Substitutions in a nanobody against the HscB C-terminal domain protein of Rhizoctonia solani

Target sequence: MPGPPNQSVQKDKAAAANYSSFVNKGYETLKSPLRRAEYLLSLRGTEMGETDSLEDQHFIMEIMDTRESVEEAESRSDLEGLLADNNAQVQGEIDAISNAFDSGDLQTAKEASVRLKYRLGVTDSINARLHDM

Starting nanobody (VHH) sequence: EVQLVESGGGLVQPGGSLRLSCTASGMIGKILAMGWYRQAPGNQRELAATIFSNGGTKYADSVKGRFTISRDKNTVYLQMNSLKPEDTAVYYCHLFIERSPYDGEQYWGQGTQVTVSS

Structure prediction before any mutation:
């Protein structure tokens, strides 16, 4: 079996980095707290499974309303406003996760992590529409 | 591959009743919410009623006490009583699902006309 790729990381990095690092850097930064949360929860036996349900009716409505607004947006300005609002919500969930771990409240950390995943999905939808405009 | 089939609309006199139904089929995944939105000519589409996977409900203020949403498996029903001319609209079935973990998607029916007129 072939070993891992032995490409020149510097050359590939230079060619792809101008575009990939600009677009992906903000996204990966937002996801870093989620990966940390998932790891810490798994260490305590409180993992986020595929079957975990979102049961918060208020949050479900918020996500539904937001996704409708993203689908109906007609301008780049509308989408940028939605992105700014959603990024604020993403940051709020990141802070909630951090605070929950600081106080040892694993259930709250798990619930905030689920909400964060849904918010990041909205981010993806908005960015996809912005890319196509 | 998700399909929504609506029925039950029509013309009714003020004070009358109608019952809407909508059946979801295809590769649905996990249903988080099903419901009904409505749109009168010249207006934005607005929520009428939603029922959540845990059985909780939410109604627009304008229909509370007159409309009742219920669900049986993949079929959602809207019982509309004491209908008023201002309830005249196209009613759209709305489905919100989790198709893959933590990835919510919504789907809309084609709409059914409800007309309340003397």

The target was a co-chaperone HscB C-terminal oligomerisation domain-containing protein. The site comprised a helical stretch from Q57 to E72, a loop from M48 to E55, and the helical residues V114, K117 and Y118. Numbering is sequential along each chain, not by an antibody scheme, and every substitution is in the binder. All structures and outcomes were computed, not measured.

The first mutant was G104→S, in CDR3, where the glycine backbone hydrogen-bonded to target R67. Once it was made, the binder was predicted to grip the target far more loosely than the starting design did. No reliable pose emerged. The loop may need glycine's small size or backbone freedom here.

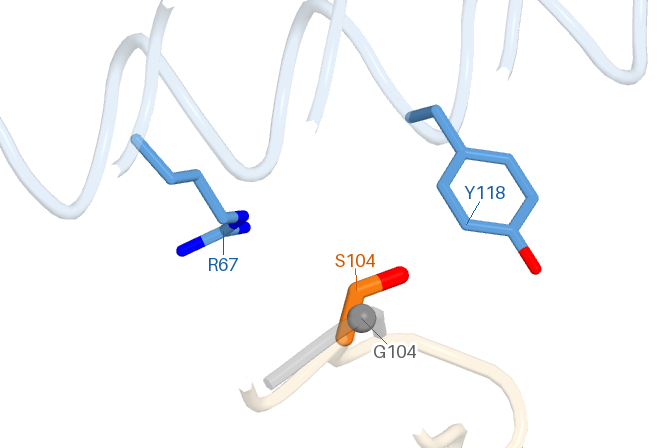
G104→S laid onto the earlier pose near R67 and Y118, with the old side chain gray, the new one orange and target residues blue. These views use one predicted model apiece and draw its polar contacts as dashes; only those that persist from model to model count as bonds in the text.

F52→H replaced a CDR2 ring that lay against target Q57, I60 and M61. Judged against the starting design, it conferred diminished predicted binding. Histidine kept Q57 and I60 but lost M61, suggesting that a smaller, more polar ring covered this greasy patch less well.

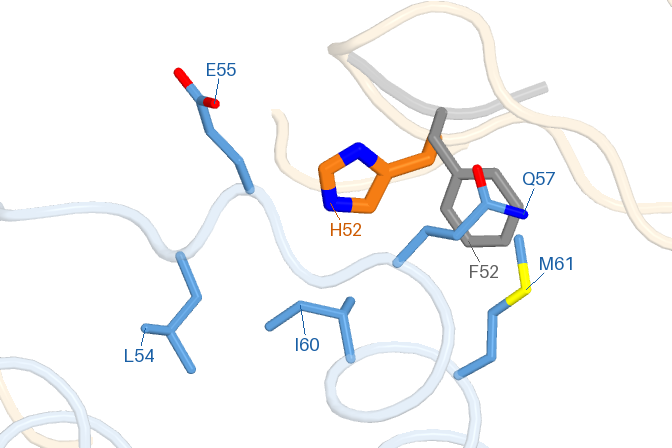
F52→H beside target Q57, I60 and M61.

F96→H changed the CDR3 residue resting on target I60, I63 and M64. It was expected to lower affinity sharply. The mutant could not be placed with confidence, perhaps because histidine's nitrogens would find no partners among those nonpolar side chains.

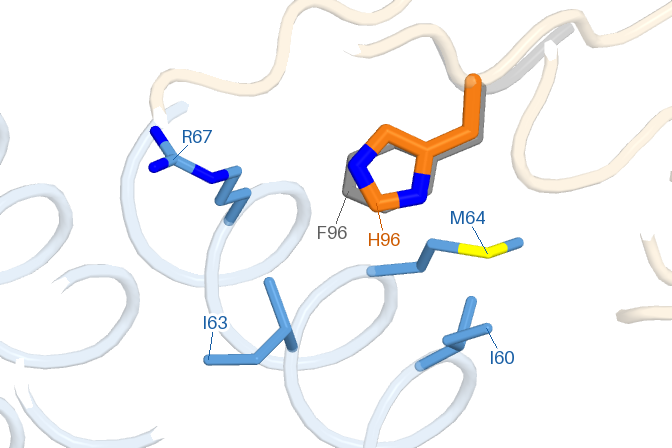
F96→H with target I60, I63, M64 and R67.

F52→K + F96→W altered both phenylalanines, which flanked target I60. By the model's reckoning, this was a much weaker binder than the starting design, with no dependable pose. A charge on a hydrophobic patch, an oversized ring, or both could have been responsible.

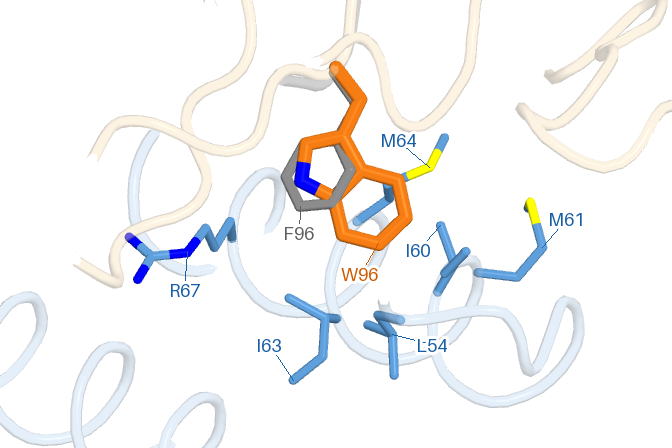
F96→W laid onto the earlier pose near target I60, I63 and M64.

K30→R + K58→Y changed a CDR1 lysine that grazed target T51 and S53 and a CDR2 lysine that leaned on target M61. With both made, the modelled grip was tighter than at the start. R30 touched and hydrogen-bonded to target S53 and formed a salt bridge with E55. Y58 stayed on M61, and binder N54 gained a hydrogen bond to target Q57. Arginine's reach and tyrosine's broad face were both plausible causes. The pair was carried forward as the best design so far.

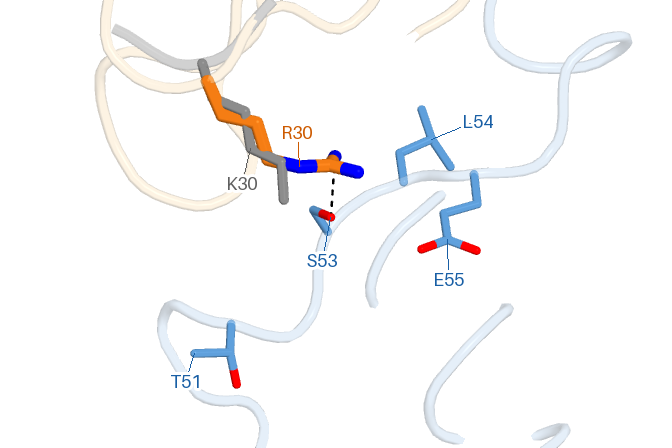
K30→R beside target T51, S53 and E55.

Y58→M replaced the new tyrosine on target M61. Judged against the best design so far, it weakened predicted binding. Methionine still touched M61, and binder Y102 gained a hydrogen bond to target D52, so the contacts did not explain the loss. A flat ring may support the target's methionine better than a flexible chain does.

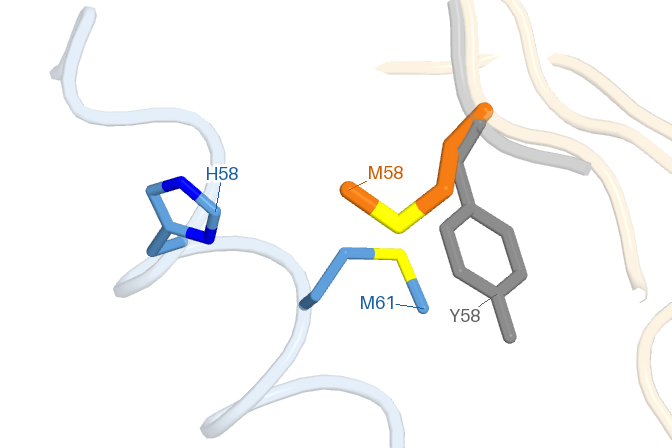
Y58→M near target H58 and M61.

F96→L exchanged the ring on target I60, I63 and M64 for an aliphatic side chain. Affinity was expected to fall. Leucine reached only M64, although binder Q106 gained a hydrogen bond to the backbone of target R67. Hydrophobicity alone seemed insufficient without phenylalanine's span.

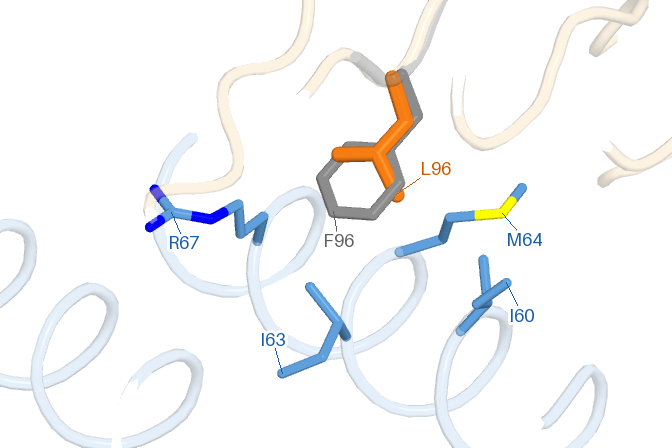
F96→L with target I60, I63 and M64.

T50→V + G104→A changed a CDR2 threonine that skimmed target M64 and the glycine bonded to target R67. The model rated this a far weaker binder than the best design so far. V50 remained at the fringe of M64, while A104 touched target Y118 and lacked the R67 bond. Together with G104→S, this cast suspicion on any side chain at 104, though alanine was not tested alone.

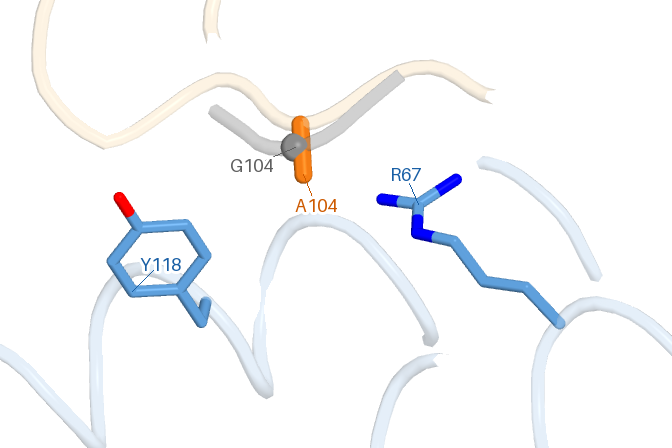
G104→A near target R67 and Y118.

R30→H + F52→L replaced the arginine engaging target S53 and E55 and the ring covering target Q57, I60 and M61. The predicted grip loosened. H30 kept only a touch on S53, and L52 only Q57, while binder A33 and T50 picked up target M64 and M61, respectively. Lost hydrophobic coverage at 52 would fit the F52→H result, but the two effects could not be separated.

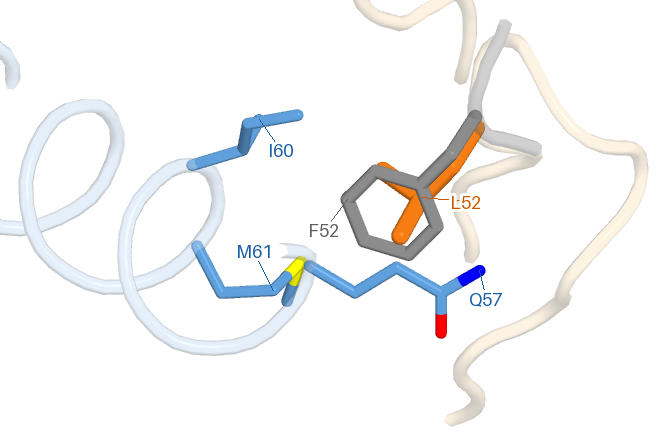
F52→L beside target Q57, I60 and M61.

L32→Y + P101→M altered a CDR1 leucine against target Y118 and a CDR3 proline with no lasting target contact. Relative to the best design so far, the pair greatly diminished predicted binding, and no credible pose was found. Tyrosine may have crowded the interface, or losing proline may have relaxed the loop.

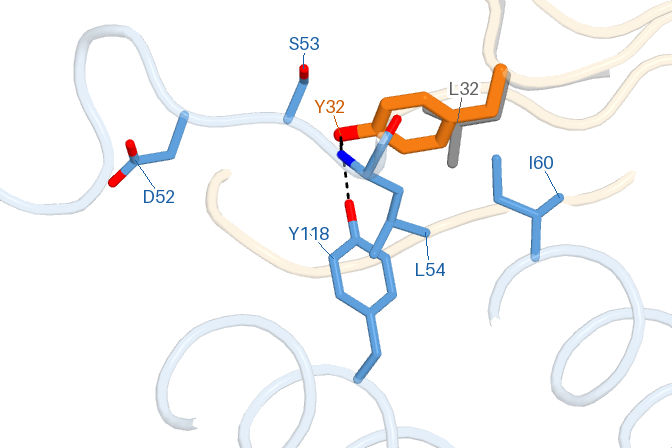
L32→Y near target L54, I60 and Y118.

R30→K restored lysine in place of the arginine bonded to target S53 and E55. It was expected to leave affinity about intact. Lysine merely brushed S53, so those exposed polar bonds apparently added little, and K58→Y probably supplied most of the earlier gain. The best design so far kept R30.

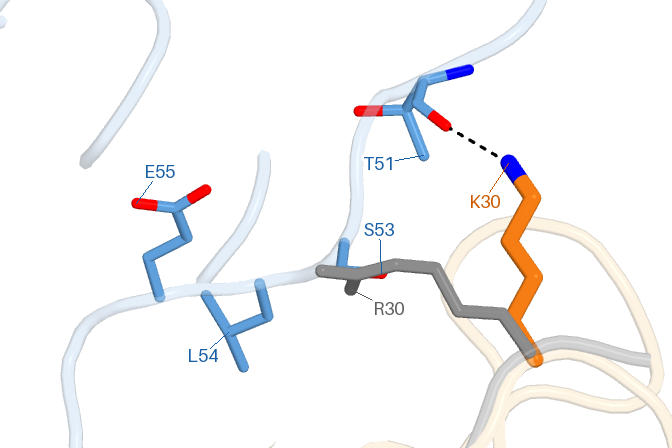
R30→K beside target S53 and E55.

Y58→L + F96→Y changed the rings on target M61 and on target I60, I63 and M64. By the model's reckoning, this mutant bound much more weakly than the best design so far, and its position on the target was unresolved. Burying a hydroxyl at 96 could be costly, as could losing the ring at 58.

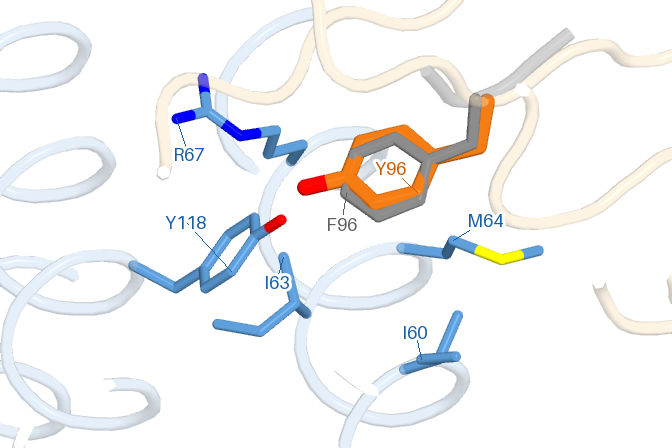
F96→Y with target I60, I63 and M64.

R30→K + L32→F replaced the arginine at target S53 and E55 and the leucine on target Y118. Once both were made, the computed grip was far looser. K30 touched S53, and F32 touched target L54 as well as Y118. Since R30→K alone had been neutral, L32→F was the likely cause. The contacts did not show why, though a ring may be too bulky here.

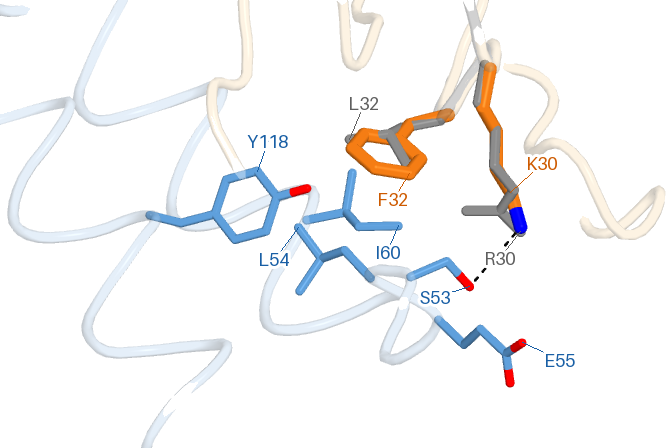
R30→K + L32→F near target S53, L54, E55 and Y118.

A33→R changed a CDR1 alanine that by then only lightly touched target I60 and M64. Judged against the best design so far, it conferred much poorer predicted binding. No trustworthy pose resulted, probably because a long, charged side chain could not fit beside the hydrophobic center of the site.

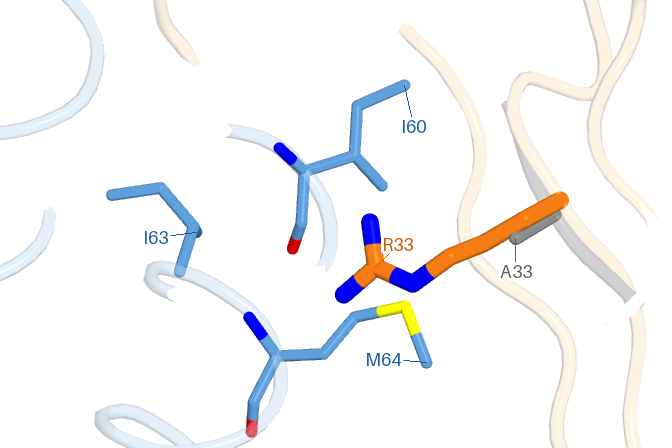
A33→R laid onto the earlier pose near target I60, I63 and M64.

E98→Y replaced a CDR3 glutamate that lay against target Y118 and hydrogen-bonded to it. It was expected to lower affinity. The tyrosine met target E50 instead, apparently a poor trade for a carboxylate able to accept a hydrogen bond from Y118.

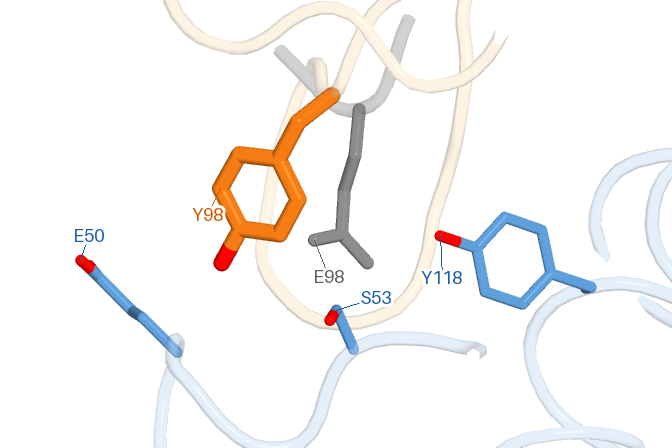
E98→Y near target E50, S53 and Y118.

E98→Y + Y102→K changed that glutamate along with a CDR3 tyrosine that touched target M48, D52, V114, K117 and Y118 and hydrogen-bonded to the G49 backbone. The model made this about as good a binder as the best design so far. The pose shifted, with K102 holding no steady contact and Y98 loosely approaching the residues Y102 had covered. Binder Q44 met target E72, while binder F96 and the I97 backbone engaged target Y118. Binder L32 left Y118, and the salt bridges from binder R45 and D103 to target E72 and R67 were lost. The rearrangement may have offset the cost of E98→Y. The pair was not kept.

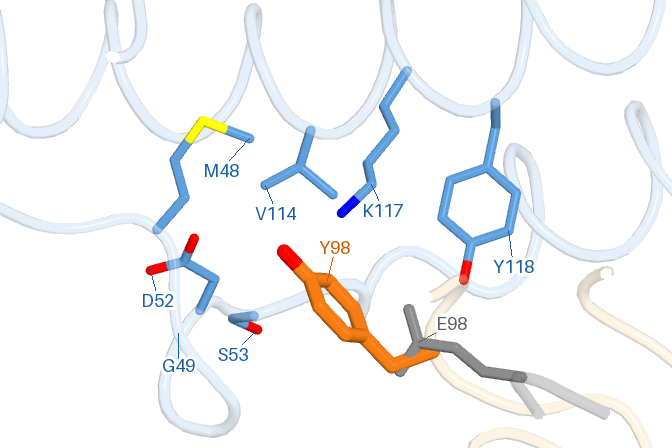
E98→Y near target M48, G49, D52, V114, K117 and Y118.

Q106→N shortened a CDR3 side chain that hydrogen-bonded to target E71. Once it was made, the binder was predicted to grip more tightly than the best design so far. Asparagine bonded to the backbone of target M64 instead, while binder L32 and Y102 lost their contacts with target Y118 and M48, respectively. A shorter amide anchored to backbone may be steadier than one reaching for a mobile glutamate. The substitution was kept.

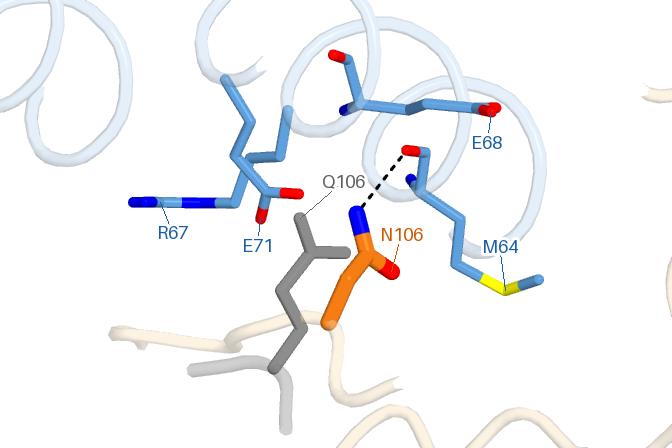
Q106→N with target M64, R67, E68 and E71.

The best design overall was K30→R + K58→Y + Q106→N. It was predicted to bind far better than the start, with moderate confidence in the modelled interface.

Final sequence: EVQLVESGGGLVQPGGSLRLSCTASGMIGRILAMGWYRQAPGNQRELAATIFSNGGTYYADSVKGRFTISRDKNTVYLQMNSLKPEDTAVYYCHLFIERSPYDGENYWGQGTQVTVSS

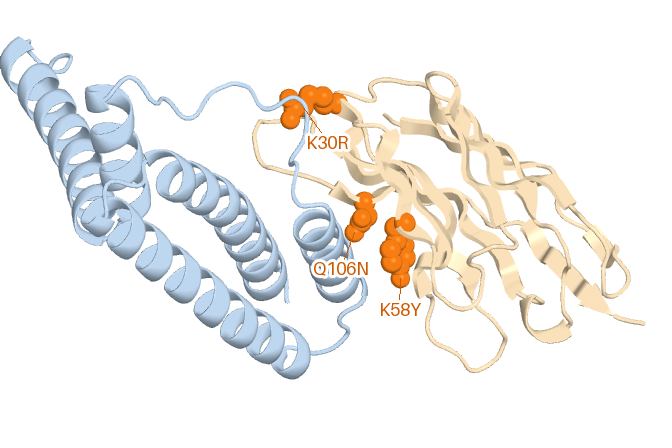
The final complex, with the target pale blue, the binder pale orange and side chains differing from the start as orange spheres.

The predictions favored a binder that covers the target's hydrophobic strip of I60, M61, I63 and M64 with aromatic rings: phenylalanine at binder 52 and 96 and tyrosine at 58, supported by Y37, L47 and H94. Around the strip they favored short or well-matched polar groups, with binder N106 on the target M64 backbone, G104 and D103 at target R67, R45 at target E68 and E72, and E98 at target Y118. Binder Y102 covered target V114, K117 and Y118, and its replacement was tolerated only alongside E98→Y, in a shifted pose. Binder position 30 accepted arginine or lysine. The predictions argued against smaller or more polar residues at 52 and 96, methionine at 58, a side chain at 104, arginine at 33 and, probably, an aromatic ring at 32.